Scientist: The starting design is a nanobody against a periplasmic protein from Campylobacter, possibly just one domain of it.

Target sequence: MKKFLAFIALSALLLAATQYFEPMQIKFDNRLYSLASSAKPVPNLFTQEYLLPGEKLDSFSYMLSLNTLKFDATPEQAVEQKINDLKELKAKGLKVAYKKGSLANEIYLDITIFSNLNGTPTAEHSIYRYTKQGGNLVLFTIQRRAYKKEGIQRFATNFTIESQDFSKKALATPFPQIISK

Starting nanobody: QVQLQESGGGLVQAGGSLRLSCAASGRTFGIFYMGWFRQAPGKEREFVAAVKTSTGNTYYADSVKGRFTISRDNAKNTVFLQMNSLKPEDTAVYYCAGGESLFDMLRGHHVDYWGKGTQVTVSS

Computed backbone of the complex, before any changes:
Amino acid sequence: MKKFLAFIALSALLLAATQYFEPMQIKFDNRLYSLASSAKPVPNLFTQEYLLPGEKLDSFSYMLSLNTLKFDATPEQAVEQKINDLKELKAKGLKVAYKKGSLANEIYLDITIFSNLNGTPTAEHSIYRYTKQGGNLVLFTIQRRAYKKEGIQRFATNFTIESQDFSKKALATPFPQIISK
Amino acid sequence: QVQLQESGGGLVQAGGSLRLSCAASGRTFGIFYMGWFRQAPGKEREFVAAVKTSTGNTYYADSVKGRFTISRDNAKNTVFLQMNSLKPEDTAVYYCAGGESLFDMLRGHHVDYWGKGTQVTVSS
């Protein structure tokens, strides 16, 4: 009994260091994404990333993230910061498209960007959804990527239909409720 | 092409200091954040520090706050990491990184550019 309780207590401390908040899984487009990373990269920022089975954080086709920021920043301020960053990229010649919209208690960005990740050409379509939960700014992202010339060509070939479907599904997904551990 | 080149690594005794440098060359217009990550043997790569190149705002991991200082020289596209009060647990390969977004930069897996790394070894 004491050994088991001590092990549980130690394991709870280790789990708290490796998982900062619920949920452990998120359902999107009838597929279950599981926690792949939980981090506190700087004070006041907690981030968790979720992947399908068999995918990796450095090479995923689809990824979800939940991010909490313990500042007085509003969704409006965060969206404007992101838009300014996107405008800077576009002004410097990168292919960037974005659209801002609203849901009941959210502001969202629908983003398509073509860039390089460590020298690898990459296309990304992302839905960024911003809200407040318990006084914290929360960002939910739903992302899909294509890598290398061949992947990007496939991404572009069906872009309009696939992007409209992806955006519709991403915006229809319930915003996860974060519960701190 | 963007190239990130680290320098300044080495062997140092606990309590000592090192200063790392990272110079960015090539077309750097997509690098709005520059910073440092580290990876110890058998561990995952972790965030250390970053700076927004346009504003100079800085960000630190809890484990290095107060001991490490990131700074920049935008005229030469260079960032520095001053590492003071070094501990054996700071032993790692330190990687320079650059990216277009703070969130993506801080999450590490969405970093647009990585350096090749420089070894820092802190002996007891």

Numbering is sequential along each chain. How does the binder sit?

Colleague: All structures and binding effects here are computed, not measured. In CDR1, Phe29 and Phe32 rest around target Leu89 and Lys92, while CDR2's Lys52 pairs with target Asp85. Framework Phe47 covers target Pro41 and Val42. In CDR3, Phe103 and Leu106 meet target Leu45, and Arg107 forms a salt bridge with target Glu49.

Scientist: What does p.Phe103Leu/p.His110Asn do in CDR3?

Colleague: Phe103 touches target Leu45, Asn67 and Leu139; His110 hydrogen-bonds to target Glu49 and Arg145. Predicted binding is much stronger, making this candidate the incumbent. Leu103 still meets target Leu45 and Asn67. Asn110 bonds to target Arg145, Asp58 and the Leu57 backbone, while binder Asp104 gains a salt bridge to that arginine. Better polar anchoring may explain it, though neither edit is isolated.

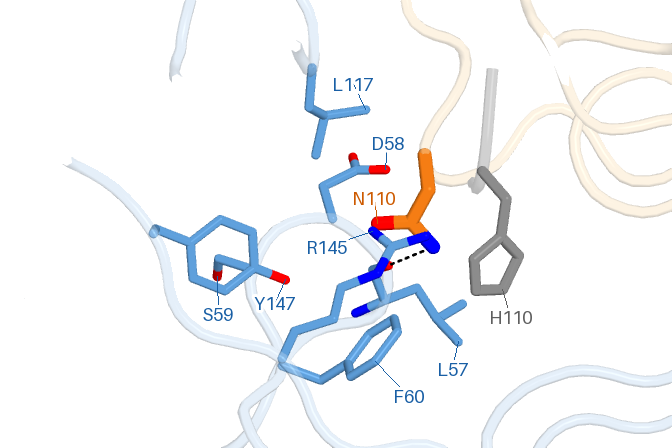
Binder p.His110Asn, old side chain gray and new orange, with target residues including Leu57, Asp58 and Arg145 in blue. Each close-up shows one of several predicted models, with close polar atoms joined by dashes; some don't hold up in repeat predictions, and the text doesn't count them.

Scientist: And p.Lys52Tyr/p.Ser54Lys/p.Asn110Val?

Colleague: In CDR2, Lys52 pairs with target Asp85 and Ser54 bonds to target Glu88; Asn110 makes the bonds just described. The candidate comes out far behind in the prediction. Tyr52 reduces a salt bridge to a hydrogen bond, Lys54 pairs with target Glu88, and Val110 merely rests against target Arg145. The polar losses probably outweigh the gain.

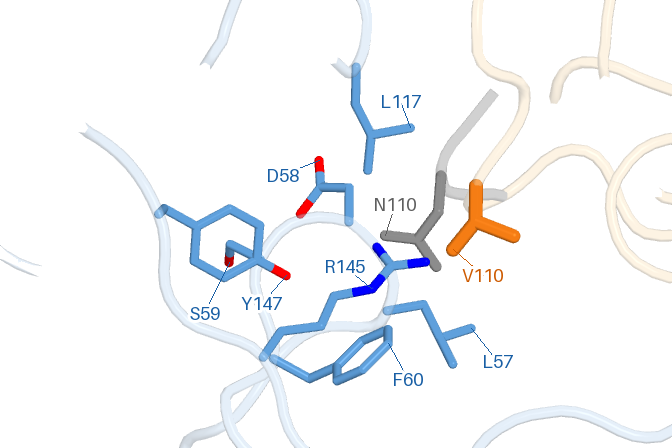
Binder p.Asn110Val beside target Leu57, Phe60 and Arg145.

Scientist: What about p.Asn110Leu alone?

Colleague: Asn110 links target Leu57, Asp58 and Arg145. With leucine, predicted binding is weaker. Contact with target Phe60 and Arg145 survives, but the hydrogen bonds vanish, suggesting that similar size cannot replace the amide's chemistry.

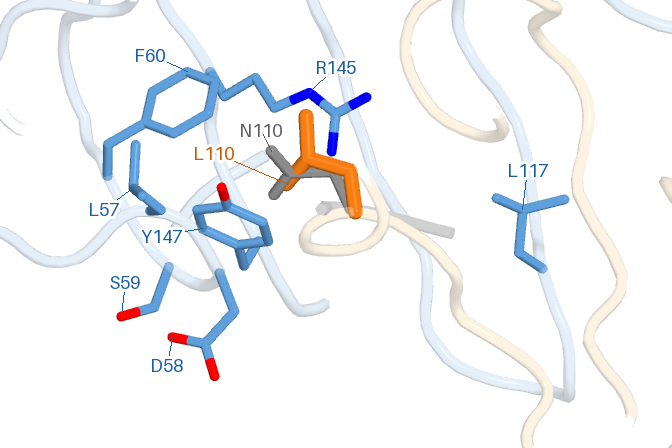
Binder p.Asn110Leu near target Leu57, Phe60 and Arg145.

Scientist: How does p.Tyr59Asn/p.Leu103Asn/p.Asn110His fare?

Colleague: CDR2's Tyr59 grazes target Val42, Leu103 lies against target Leu45 and Asn67, and Asn110 holds its polar network. The modelled interface deteriorates sharply, with no reliable placement of the binder. Putting an amide against a hydrophobic patch while giving up Asn110 is a plausible cause.

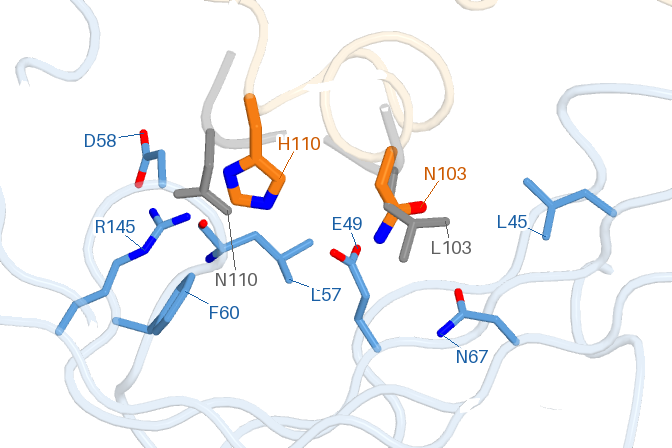
Binder p.Leu103Asn/p.Asn110His with target Leu45, Asn67 and Arg145.

Scientist: What happens with p.Tyr33Ile/p.Ser54Tyr/p.Leu103Phe?

Colleague: CDR1's Tyr33 hydrogen-bonds to target Asp85, Ser54 to target Glu88, and Leu103 touches target Leu45. This candidate is predicted to bind far more weakly. Its position is too uncertain to read contacts, though disturbing two hydrogen-bond donors facing acidic residues could contribute.

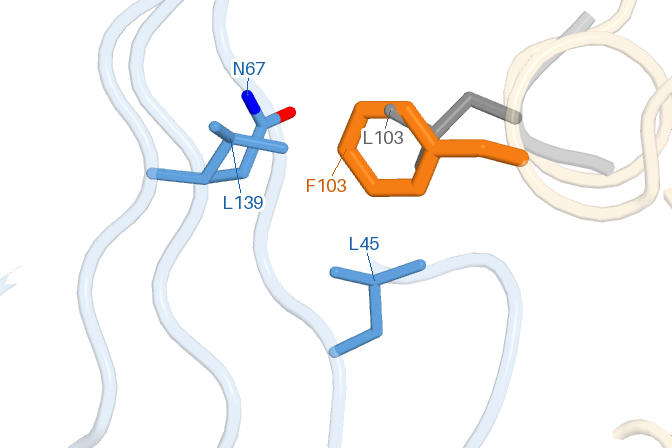
Binder p.Leu103Phe among target Leu45, Asn67 and Leu139.

Scientist: And p.Ser54Lys by itself?

Colleague: Ser54 hydrogen-bonds to target Glu88. Predicted binding is about unchanged, so serine stays. Lys54 forms a salt bridge with that glutamate, but the cost of desolvating and ordering a long charged side chain may cancel the benefit.

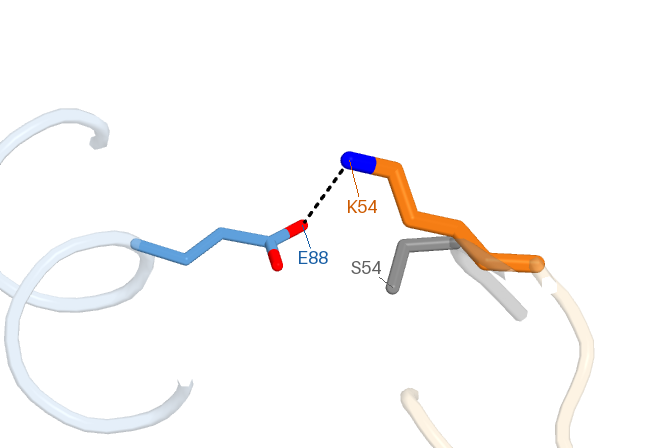
Binder p.Ser54Lys beside target Glu88.

Scientist: What does p.Phe29Trp do?

Colleague: In the incumbent, Phe29 only brushes target Lys92. The candidate comes out level in the prediction and is not kept. Tryptophan makes the same glancing contact, so its larger ring apparently finds little more to cover.

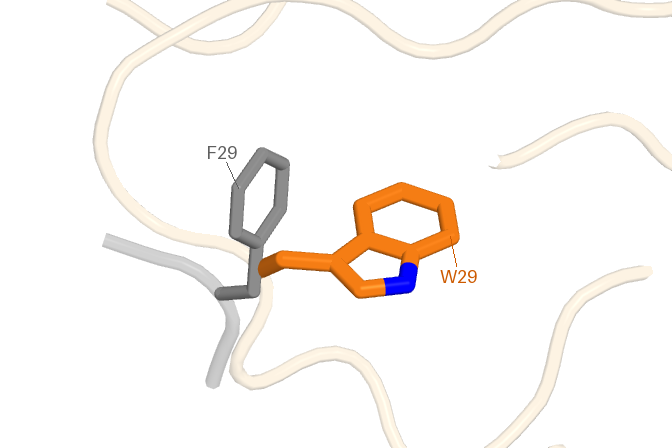
Binder p.Phe29Trp, with no target residue close enough to draw.

Scientist: How about p.Lys52Arg/p.Asn110Arg/p.Asp112Asn?

Colleague: Lys52 pairs with target Asp85, Asn110 bonds to target Arg145, and CDR3's Asp112 shares a backbone hydrogen bond with target Asn118. The modelled interface deteriorates. Arg52 reaches target Asp85 and Glu88, and Asn112 adds hydrogen bonds, but binder Tyr33 and Ser54 lose theirs. Arg110 also puts positive charge beside target Arg145, a likely penalty.

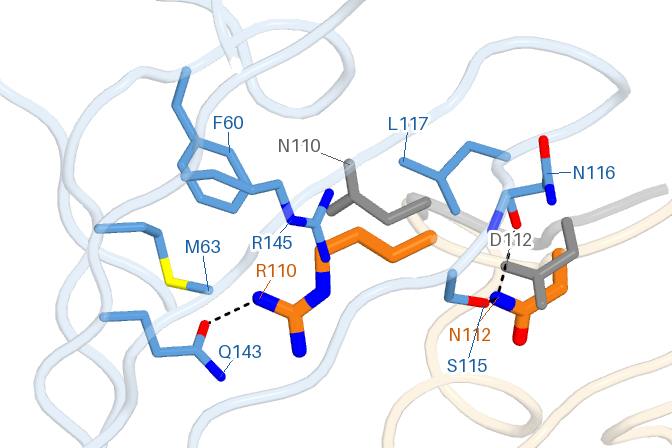
Binder p.Asn110Arg/p.Asp112Asn with target Phe60, Ser115, Asn116 and Arg145.

Scientist: And p.Phe29Tyr/p.Leu103Ile?

Colleague: Phe29 skims target Lys92, while Leu103 sits against target Leu45 and Asn67. Predicted binding is much weaker. Tyr29 settles onto target Lys92 and Leu94, but Ile103 makes only faint contacts, and binder Tyr33 and Ser54 lose their hydrogen bonds. Isoleucine branches nearer the backbone and may fit poorly, although either edit could contribute.

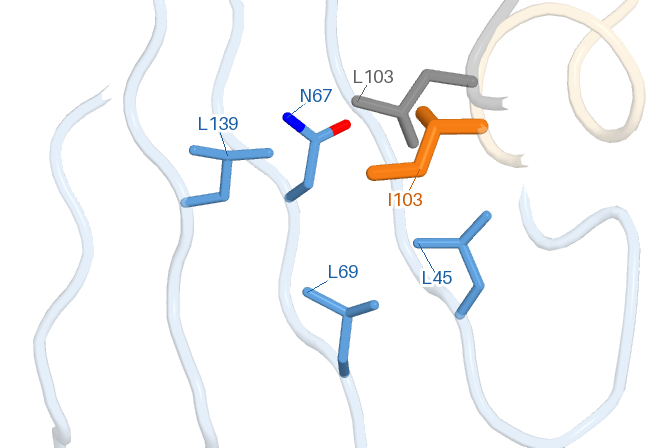
Binder p.Leu103Ile near target Leu45, Asn67, Leu69 and Leu139.

Scientist: What comes of p.Phe32His/p.Asp112Ser?

Colleague: Phe32 lies along the target helix from Asp85 to Lys92; Asp112 bonds through its backbone to target Asn118. The prediction is roughly a tie, and the incumbent stays. His32 adds a hydrogen bond to target Glu88 but leaves target Lys92, Ser112 keeps the backbone bond, and binder Asp104 loses its salt bridge. Gains and losses may balance.

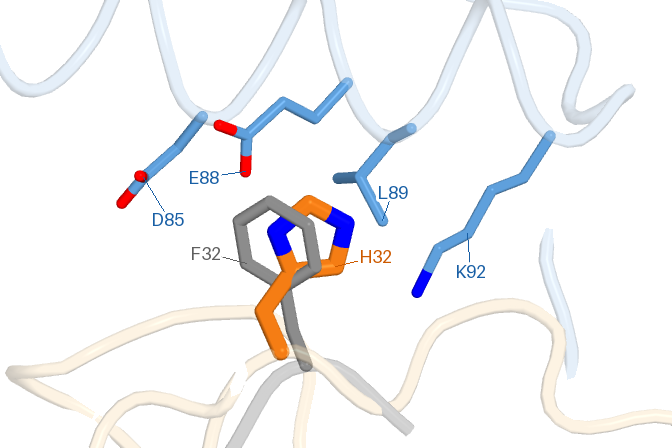
Binder p.Phe32His beside target Asp85, Glu88, Leu89 and Lys92.

Scientist: What about p.Tyr33Arg/p.Asp104Met?

Colleague: Tyr33 bonds to target Asp85, and CDR3's Asp104 pairs with target Arg145. The candidate falls far behind in the prediction, without a dependable binding arrangement. Methionine cannot make that salt bridge and arginine may not fit tyrosine's place, but no contacts are available to check either idea.

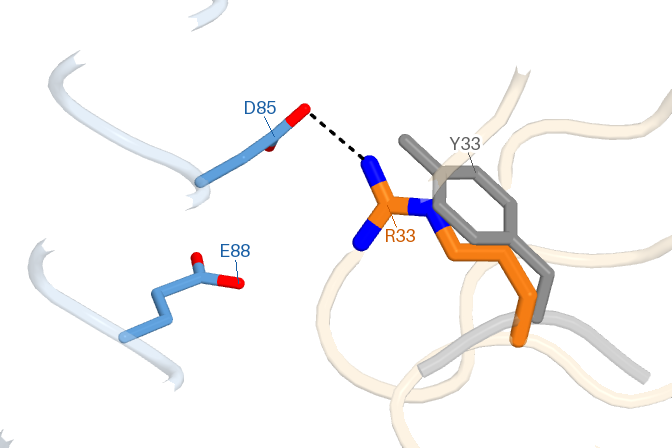
Binder p.Tyr33Arg with target Asp85 and Glu88.

Scientist: And p.Glu100Ile?

Colleague: CDR3's Glu100 touches target Leu89 and hydrogen-bonds to target Ser115. The modelled interface improves, and this becomes the incumbent. Ile100 contacts target Leu89 and Leu117, a setting that probably suits a hydrocarbon better than a carboxylate, which is costly to remove from water.

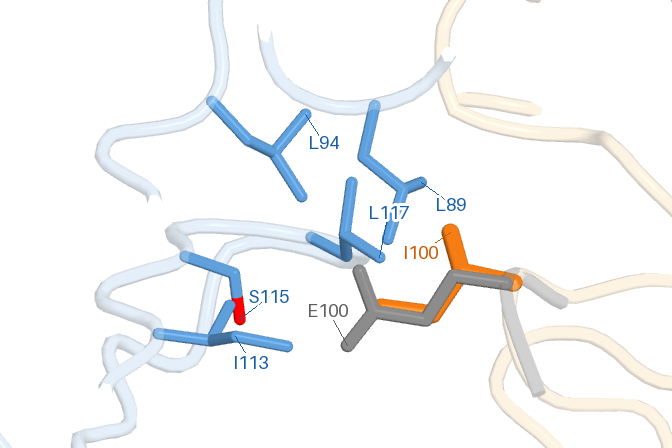
Binder p.Glu100Ile among target Leu89, Leu94, Ser115 and Leu117.

Scientist: How does p.Lys52Arg do alone?

Colleague: Lys52 now pairs with both target Asp85 and Glu88. Predicted binding hardly moves, so lysine remains. Arginine keeps both salt bridges, although binder Tyr33 and Tyr113 lose hydrogen bonds. Either positive side chain seems to serve.

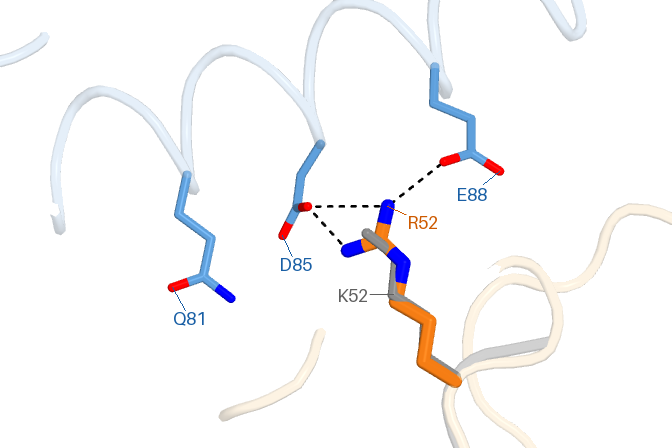
Binder p.Lys52Arg near target Gln81, Asp85 and Glu88.

Scientist: What happens with p.Phe32Leu/p.Leu102Phe/p.Asp112Asn?

Colleague: Phe32 touches target Glu88, Leu89 and Lys92, CDR3's Leu102 has no consistent partner, and Asp112 meets target Leu117 and Asn118. The candidate is predicted to bind more tightly, so all three edits carry forward. Leu32 also reaches target Asp85, Asn112 bonds to the backbones of target Asn116 and Asn118, and Phe102 still lacks a partner. The added contacts may help, but others shift too, and no edit can take individual credit.

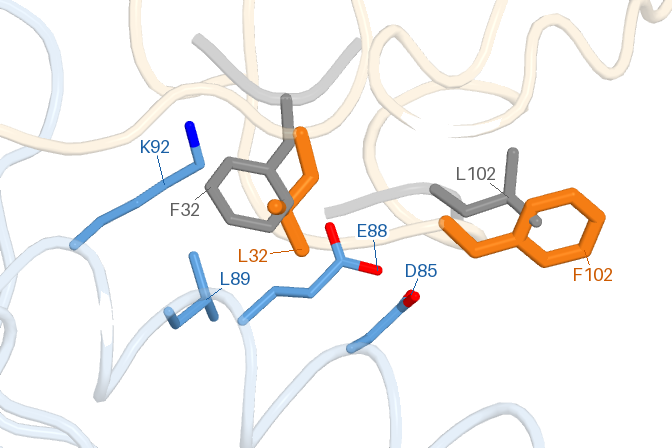
Binder p.Phe32Leu/p.Leu102Phe with target Asp85, Glu88, Leu89 and Lys92.

Scientist: And p.Tyr59Pro/p.Asp104Ile?

Colleague: Tyr59 lightly contacts target Val42, and Asp104 pairs with target Arg145. Predicted binding is weaker. Pro59 keeps the light contact, while Ile104 finds no lasting one. The missing salt bridge is a likely cause, though proline could also strain the backbone.

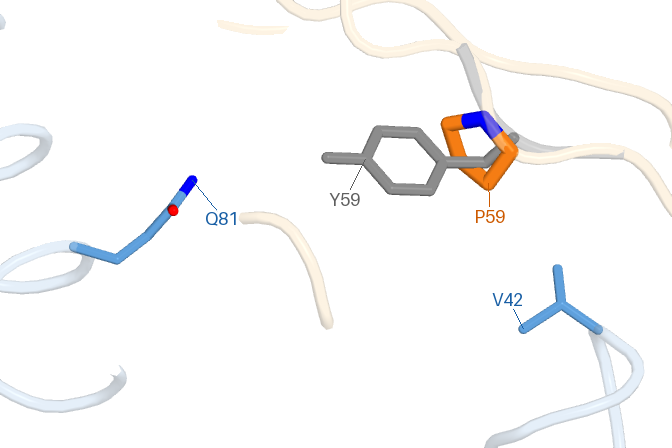
Binder p.Tyr59Pro with target Val42 and Gln81.

Scientist: How about p.Ile100Val/p.Asn110Asp/p.Asn112Ala?

Colleague: Ile100 now touches target Leu89 and Leu94, Asn110 bonds to target Leu57 and Arg145, and Asn112 to target Asn116 and Asn118. This comes out behind in the prediction. Val100 loses target Leu94, and Ala112 loses target Asn116. Asp110 pairs with target Arg145 but approaches negatively charged target Glu49, while binder Asp104 loses its salt bridge. Both repulsion and lost contacts may matter.

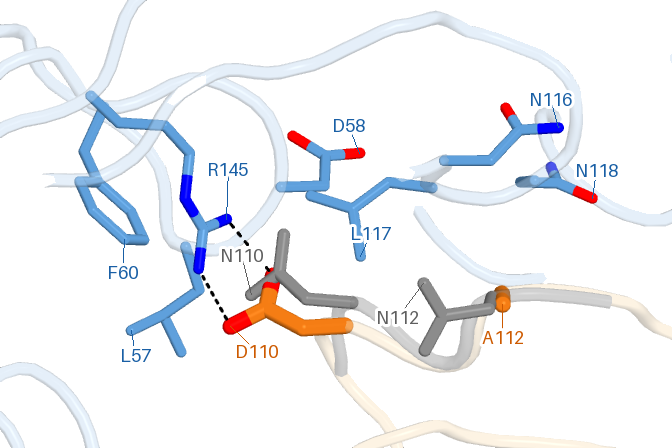
Binder p.Asn110Asp/p.Asn112Ala near target Leu57, Asn116, Asn118 and Arg145.

Scientist: Which design is best overall?

Colleague: The incumbent, carrying p.Phe32Leu/p.Glu100Ile/p.Leu102Phe/p.Phe103Leu/p.His110Asn/p.Asp112Asn. Its interface is confidently modelled, and predicted binding is much stronger than at the start.

Its sequence: QVQLQESGGGLVQAGGSLRLSCAASGRTFGILYMGWFRQAPGKEREFVAAVKTSTGNTYYADSVKGRFTISRDNAKNTVFLQMNSLKPEDTAVYYCAGGISFLDMLRGHNVNYWGKGTQVTVSS

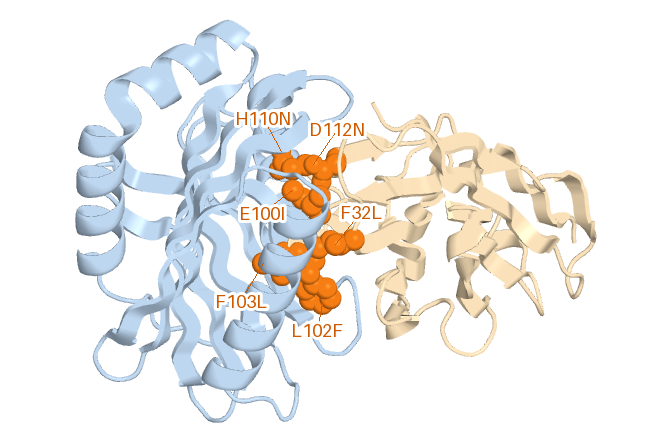
The final complex, target pale blue and binder pale orange, with side chains that differ from the start as orange spheres.

Scientist: So what does this target want from a binder?

Colleague: The predictions favor a CDR3 that combines hydrophobic fit with well-placed polar groups. Single edits give the clearest support to Ile100 against the leucines around target Leu89, and to Asn110 bonding with target Arg145 and the Leu57 backbone. Combined edits suggest Leu103 on target Leu45, Asp104 opposite target Arg145, and Asn112 along the target backbone at Asn116.

On the target helix bearing Asp85 and Glu88, they favor lysine or arginine at binder position 52, with Tyr33 donating a hydrogen bond and Leu32 lying alongside. Binder Phe47, Leu106 and Arg107 also carry the interface, though no candidate varies them.

They argue against hydrophobic residues at binder position 110 and, less cleanly, against charge there, asparagine or isoleucine at 103, and removing the acid at 104. A bigger ring at 29 or an extra salt bridge at 54 brings no clear predicted gain.